Client: The target is an N-acetyltransferase domain-containing protein from Nonlabens. Both the structures and the binding effects discussed here are computed, read from modelled complexes and how favorable their interfaces look, and nothing has been measured.
Target sequence: MQDHHFIYTTPKASQITDAISLLKKAAQRLQSQNIKQWSYWLDPPAERLEWLQEGFEKGQFTFVYKDEKLIATYRLMDVDLKYWGKKEESAYYIHSLVVDPDFKGQKIGSHLIHRIFQKALIAKKQFLRLDCDATNDGLCQYYERLGFEKVGQVQMELSLNALFERPVLNKK
Starting binder, 78 residues: MTLEEKIEKIEEILENYTEKQVEDALYVFEAALENGWSDEIFLPVDPESEPYYEYFEFTDEELKKAIEKVREILEEMR
Take a variant of that starting binder with three mutations: I7->L in helix 1, P51->I in a loop and T59->D in another loop. Is the set likely to strengthen binding?

Consultant: No, it is probably neutral, so the starting design remains the best design so far. Neither residue 7 nor residue 59 has a steady contact with the target, before or after. P51 shares a backbone-to-backbone hydrogen bond with the target's Y8, and I51 keeps it. That bond doesn't depend on the side chain, which may be why the swap is tolerated. The binder's Y27 also picks up packing against the target's K124, with no visible benefit.

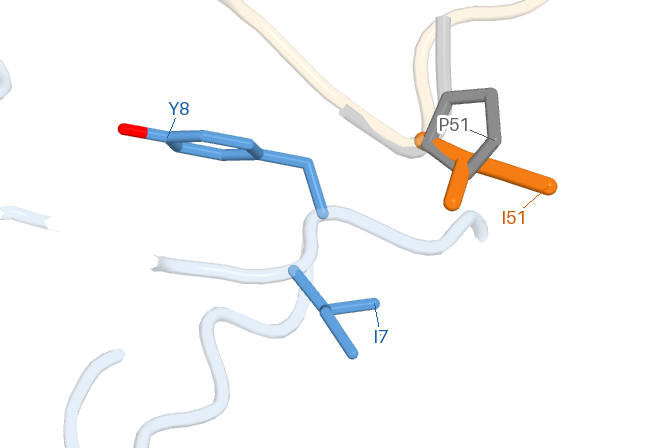
Close-up of P51->I beside the target's I7 and Y8, with the old side chain in gray, the new one in orange and the target's residues in blue. Dashes in these pictures mark polar contacts in a single prediction; the discussion ignores those that don't recur across predictions.

Client: Next, E40->D alone, in the loop after helix 2. Real talk, is it bad news for binding?

Consultant: No, the prediction is neutral, and the starting design stays in front. E40 reaches the target's H114 only through a backbone hydrogen bond. D40 uses its side chain instead, hydrogen bonding to the target's H111 and H114 and packing against H114. An acid facing two histidines is sensible chemistry, but here the extra contacts bring no predicted gain. Nearby, the binder's W37 trades the target's Q118 for R166, and A31 begins to pack against L121.

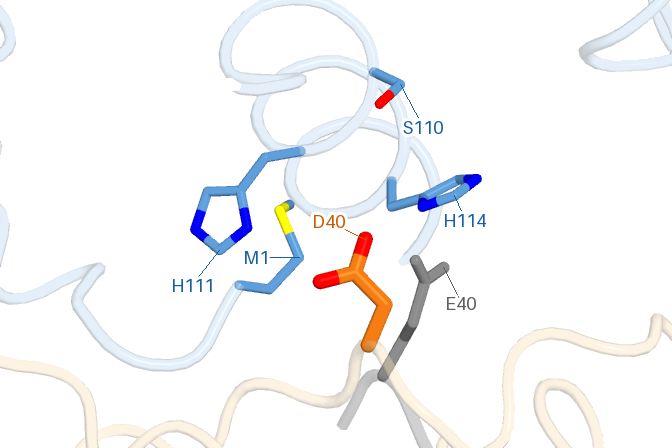
Close-up of E40->D with the target's M1, S110, H111 and H114.

Client: How does a variant with A31->K in helix 2, W37->F in the loop that follows and E57->V in a later loop change affinity for the target?

Consultant: It probably lowers it, so this one is set aside. In the starting design, W37 lies against the target's H114, F117, Q118 and L121, while A31 makes only slight contact with L121 and E57 has no steady contact. The variant isn't placed confidently enough for its new contacts to be read. A plausible reason is that phenylalanine covers less surface than tryptophan, but the three mutations come together and the loss can't be pinned on one.

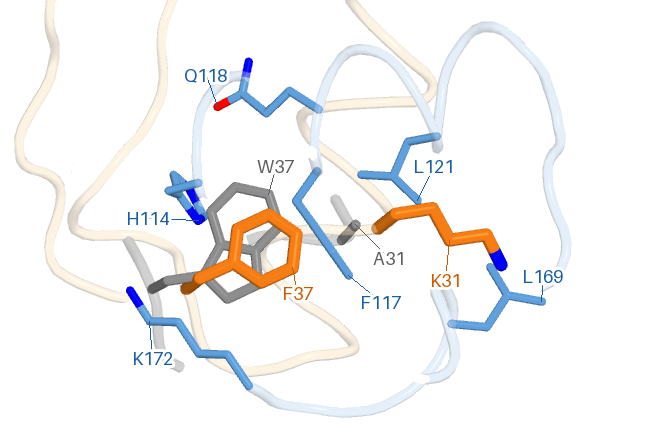
Close-up of W37->F and A31->K with the target's H114, F117, Q118, L121, L169 and K172.

Client: Should I expect a boost from Y27->L in helix 2, E40->D again, and P51->E, all made on the starting design?

Consultant: Yes, a boost is likely, and this becomes the best design so far. L27 keeps the packing on the target's L121 but gives up L169. D40 again hydrogen bonds to H111 and H114 and packs on both. E51 is left with only a faint touch on Y8, without the earlier backbone bond. Elsewhere, the binder's N35 now hydrogen bonds to the target's R166, and the backbone of E50 bonds to R115. Since E40->D alone looks neutral, the predicted gain presumably needs Y27->L, P51->E or the combination; nothing here separates them.

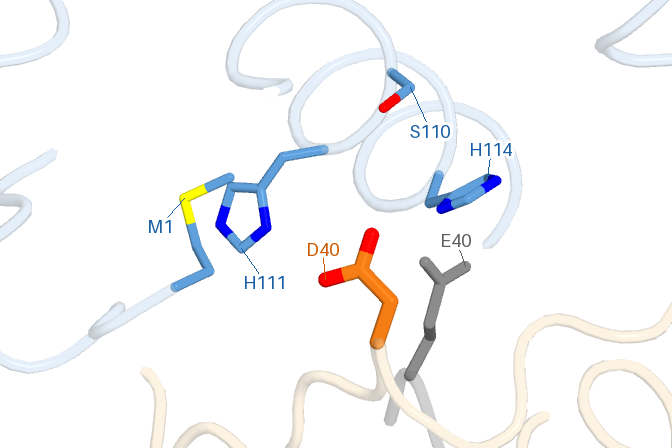
Close-up of E40->D, in the variant that also carries Y27->L and P51->E, with the target's M1, S110, H111 and H114.

Client: From that new best, which direction does affinity move with N35->Y in helix 2 plus W37->R in the loop?

Consultant: Downward, and by a large predicted margin, so neither mutation is kept. Beforehand, N35 hydrogen bonds to the target's R166, and W37 packs on H114, F117 and Q118. Afterward the modelled pose is too uncertain to give reliable contacts. One likely factor is that arginine puts a positive charge where a broad aromatic ring had been covering the target's surface. The pair isn't split, so N35->Y may share the blame.

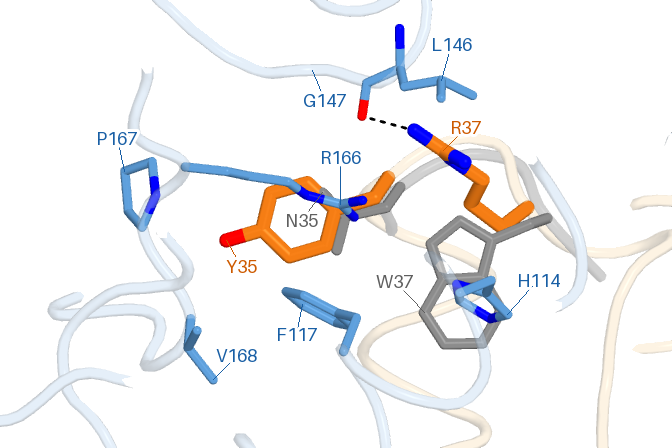
Close-up of W37->R and N35->Y with the target's H114, F117, L146, G147, R166, P167 and V168.

Client: Imagine a version that differs from the best design so far only by N35->D, I41->L in strand 1 and E57->V. How would its affinity compare?

Consultant: Lower than the reference, according to the prediction, so the best design so far is unchanged. The contacts don't explain this well. D35 replaces a hydrogen bond to the target's R166 with a salt bridge, which would look like an improvement on paper. Residue 41 grazes Q118 either way, and V57 loses E57's slight touch on M1. Which mutation does the harm stays open.

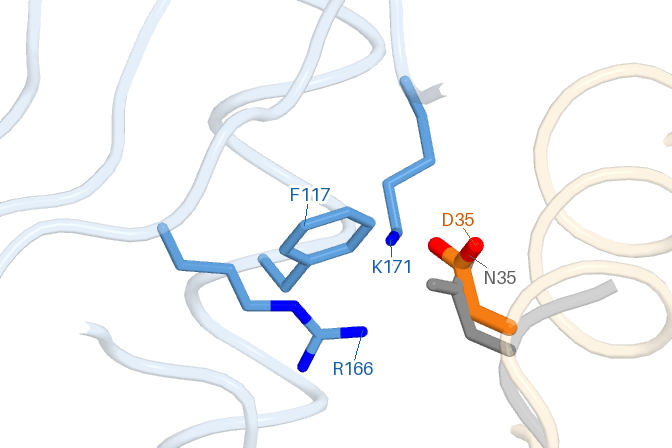
Close-up of N35->D with the target's F117, R166 and K171.

Client: Is a variant with Y53->L and E54->Q in strand 2, plus E57->N in the loop beyond it, likely to strengthen binding?

Consultant: No, probably neutral, and the best design so far holds its place. Y53 both packs on and hydrogen bonds to the target's R115. L53 can't make that hydrogen bond, but it packs on Y8 as well as R115, and this greasy contact may offset the loss. Residue 54 has no steady contact in either version, and N57 lacks E57's faint touch on M1.

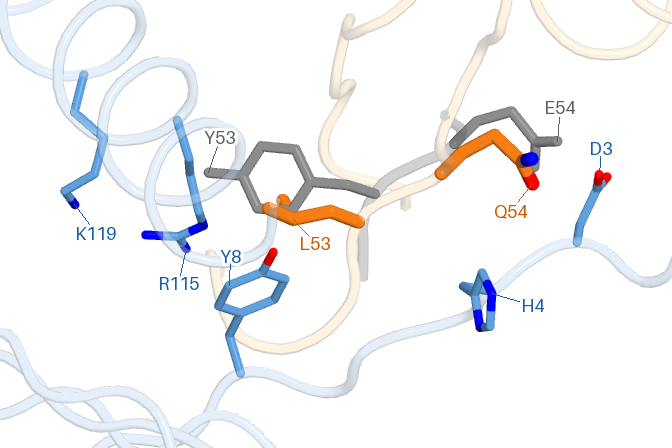
Close-up of Y53->L and E54->Q with the target's D3, H4, Y8, R115 and K119.

Client: Real talk, is Y55->F in strand 2 bad news for binding?

Consultant: No, it's neutral news, and the reference is kept. Y55 packs on the target's H111; F55 does the same and also packs on H4. The only chemical difference is the lost hydroxyl, which makes no listed bond to the target, so the aromatic ring is probably what counts here.

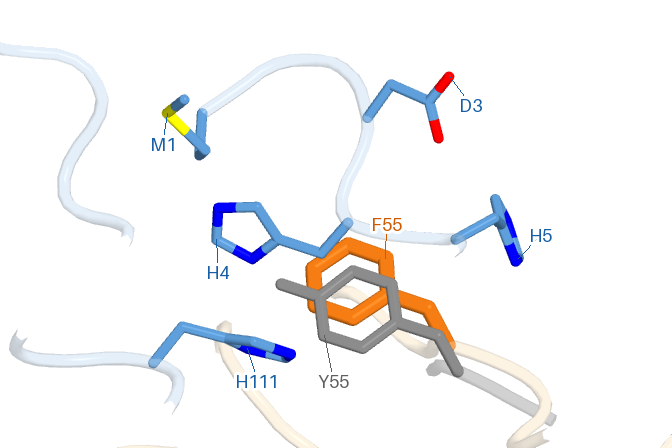
Close-up of Y55->F with the target's M1, D3, H4, H5 and H111.

Client: How does T18->N, in the loop before helix 2, together with E50->D, in the loop before strand 2, change affinity?

Consultant: It probably raises it, and this variant is the new best design so far. Residue 18 has no steady target contact before or after. E50 has a salt bridge with the target's K119 and a backbone hydrogen bond to R115. D50 keeps both and adds a salt bridge with R115, while the binder's Y53 loses its hydrogen bond to that same arginine. An acid engaging two positive residues is a reasonable explanation, though T18->N comes along with it and isn't tested separately.

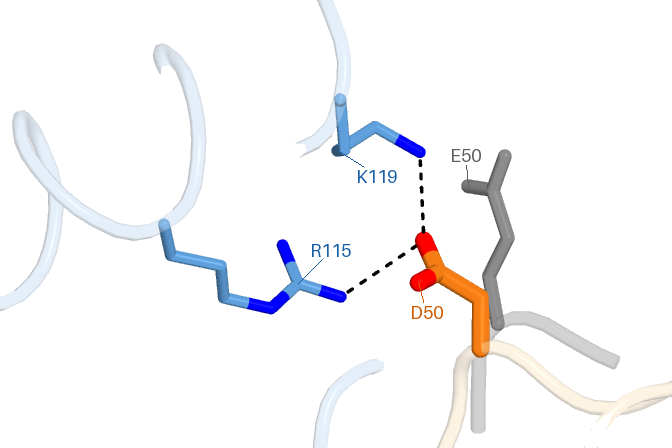
Close-up of E50->D with the target's R115 and K119.

Client: Should I expect D40->N, on its own, to boost binding?

Consultant: No, expect a decline, and a large one; D40 stays. D40 hydrogen bonds to the target's H111 and H114 through its side chain and packs on both. N40 keeps only H114, by packing and a backbone hydrogen bond. Asparagine is almost the same size but uncharged, so the missing negative charge beside the histidines is the likely reason. The change also spreads: N35 loses R166, E51 loses its packing on I7 and Y53 loses Y8, while W37 gains Q118.

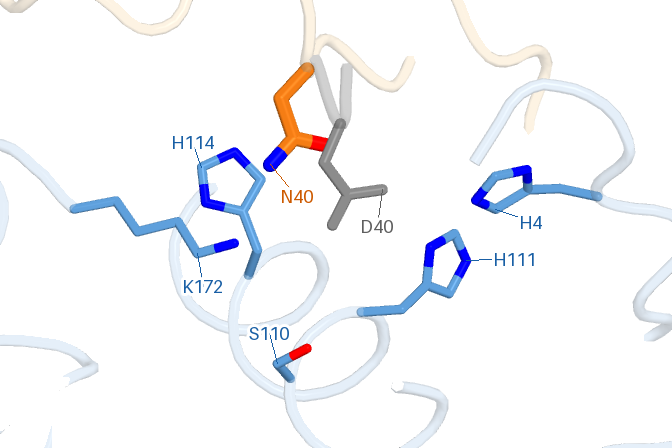
Close-up of D40->N with the target's H4, S110, H111, H114 and K172.

Client: Then which direction does affinity move with D40->E, again by itself?

Consultant: Downward, again by a lot, so the mutation is not kept. E40 has the charge, yet it ends up with the same reduced contacts as N40: a backbone hydrogen bond to the target's H114 and packing against it, with H111 lost. The extra length of glutamate is the likely problem. N35 loses R166 and Y52 loses a hydrogen bond to H5, while W37 gains Q118. On the starting design the choice between these two acids hardly matters, so its importance seems to depend on the surrounding residues.

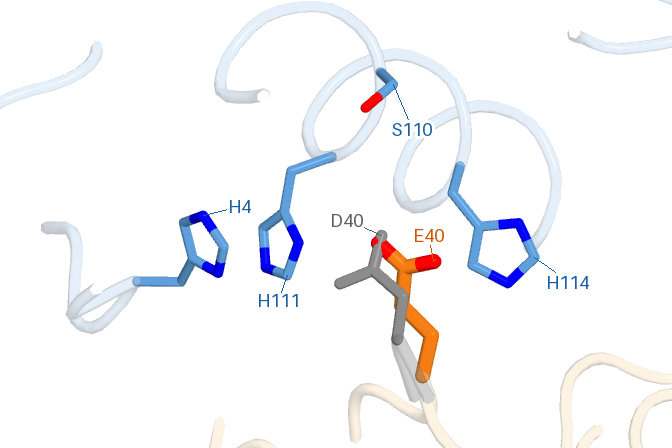
Close-up of D40->E with the target's H4, S110, H111 and H114.

Client: Imagine a version that differs from the best design so far only by L27->F, W37->Y and D50->E. How would its affinity compare?

Consultant: Much lower than the reference, by prediction, and the reference stands. F27 still packs on the target's L121 and adds L169. Y37 keeps H114 and F117 but loses R166. E50 keeps its backbone bond to R115 and its salt bridge with K119, but not the one with R115. N35 loses R166 too, despite small gains from A31 on L121 and Y53 on R115. Tyrosine's smaller ring may contribute, but the three effects can't be separated.

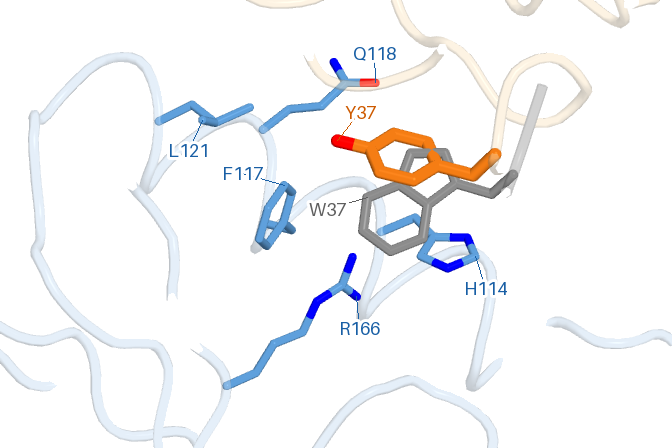
Close-up of W37->Y with the target's H114, F117, Q118, L121 and R166.

Client: Is a variant with V28->L and E34->N, both in helix 2, and E57->V likely to strengthen binding?

Consultant: No, it probably weakens it, and severely, so nothing changes in the best design so far. V28 packs on the target's Q118 and I122, E34 lightly touches N170, and E57 packs on M1. The variant has no dependable modelled pose, so the replacement contacts are unknown. Leucine's extra bulk at a packed position could be one cause, but the other two mutations remain suspects.

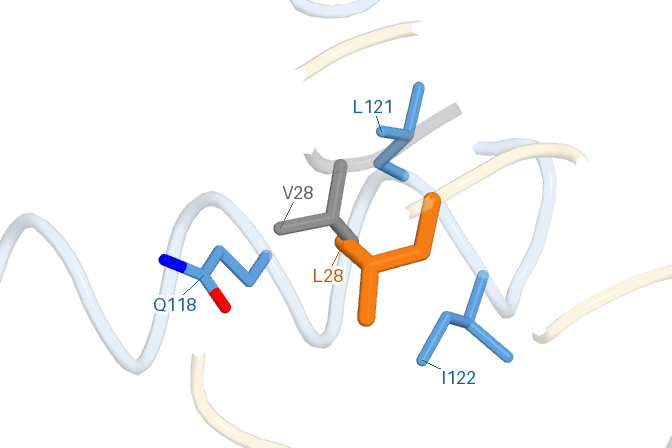
Close-up of V28->L with the target's Q118, L121 and I122.

Client: Real talk, is the combination of W37->Y, D40->E and Y53->H bad news for binding?

Consultant: Yes, binding suffers badly in the prediction, and the combination is dropped. The old side chains cover a lot of ground: W37 on the target's H114, F117 and R166, D40 on H111 and H114, and Y53 on Y8 and R115. The new arrangement is too uncertain to read. D40->E alone already predicts a large loss on this same design, so the longer acid is probably part of the trouble; what the other two add is unclear.

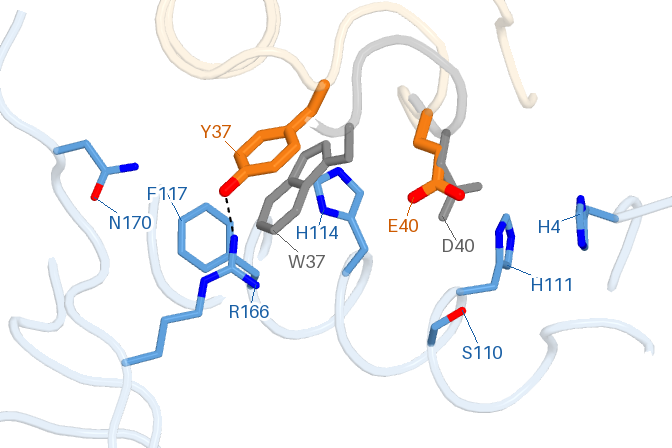
Close-up of W37->Y and D40->E with the target's H4, S110, H111, H114, F117, R166 and N170.

Client: How does F29->M, a single mutation in helix 2, change affinity for the target?

Consultant: It probably raises it, by a large margin, and the variant becomes the best design so far. Yet residue 29 has no steady target contact as either phenylalanine or methionine, so any effect must be indirect, perhaps through how the binder itself packs. Around the interface, D40 gains a hydrogen bond to the target's H4, E54 gains one to H5, and Y55 packs on H5. Against that, F42 loses a backbone bond to Q118, E51 loses packing on I7 and Y52 loses a hydrogen bond to H5. That mixed exchange doesn't clearly account for so large a gain.

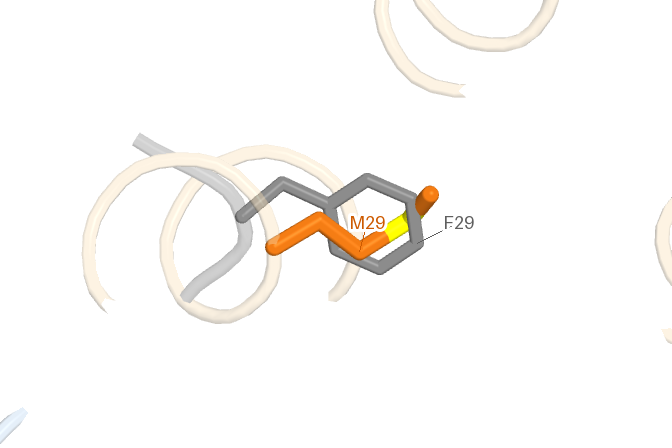
Close-up of F29->M, with no target residue near enough to be drawn.

Client: Should I expect L27->G and E34->D in helix 2, plus E51->K in the loop, to boost binding?

Consultant: No, expect a steep decline, so the mutations are not kept. L27 packs on the target's L121, and G27 scarcely reaches it. D34 loses E34's faint touches on N170 and K172. K51 keeps the backbone bond to Y8 and even packs on I7. Hydrogen bonds from D40 to H4 and from E54 to H5 disappear, as does Y52's packing on H5. Glycine's missing side chain is a likely contributor, though the mutations aren't tested apart.

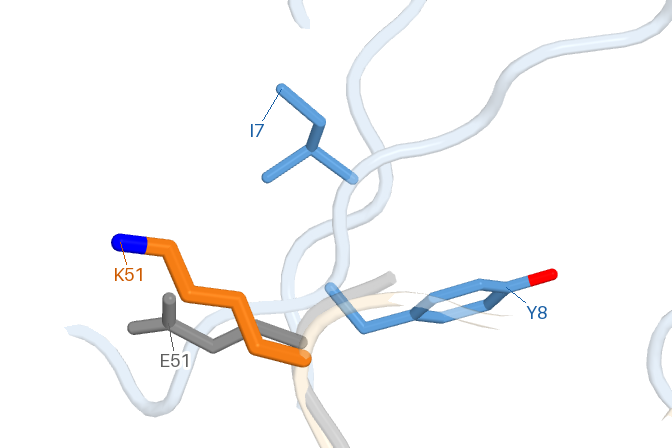
Close-up of E51->K with the target's I7 and Y8.

Client: So which design ends up best?

Consultant: The one completed by F29->M. Relative to the start it carries T18->N, Y27->L, F29->M, E40->D, E50->D and P51->E, and its predicted binding is far better.
Best design: MTLEEKIEKIEEILENYNEKQVEDALLVMEAALENGWSDDIFLPVDPESDEYYEYFEFTDEELKKAIEKVREILEEMR

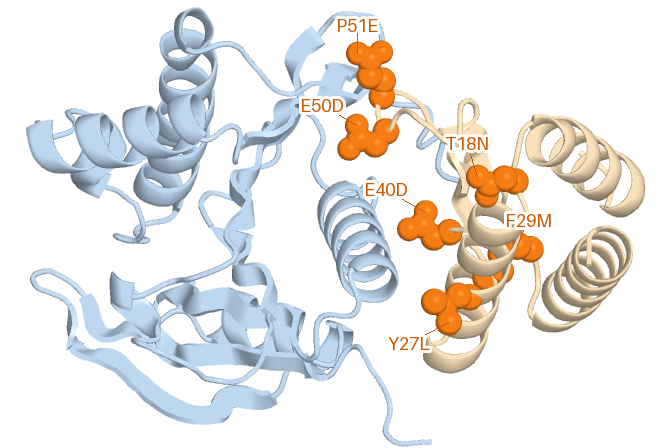
The whole final complex, with the target in pale blue, the binder in pale orange and the side chains that differ from the start as orange spheres.

Client: What does this target want from a binder?

Consultant: The predictions favor a short acid at position 40, facing the target's H4, H111 and H114. This is the clearest lesson, because removing the charge or lengthening the side chain each predicts a large loss by itself, although glutamate and aspartate look equivalent in the starting design. Position 50 also favors an acid, near R115 and K119, with aspartate appearing in a winning pair.

Helix 2 supplies the greasy side: leucine at 27 against L121 and valine at 28 against Q118 and I122. Glycine or phenylalanine at 27, and leucine at 28, appear only in losing combinations. Position 37 favors tryptophan over H114 and F117; phenylalanine, tyrosine and arginine all sit in losing sets, never alone. Asparagine at 35 suits R166, while tyrosine and aspartate there also come with losses. F42 packs on H111, H114, R115 and Q118, but no substitution tests it.

Strand 2 is more forgiving. Phenylalanine replaces Y55 without a predicted cost, and leucine at 53 is tolerated within a neutral set. Position 51 accepts proline, isoleucine or glutamate, and its backbone bond to Y8 can survive a change of side chain. Residue 29 is a reminder that a position without target contact can still matter.

What to avoid, then, is a neutral or longer side chain at 40 in the improved design and, more tentatively, a positive charge or smaller ring at 37 and the loss of the side chain at 27.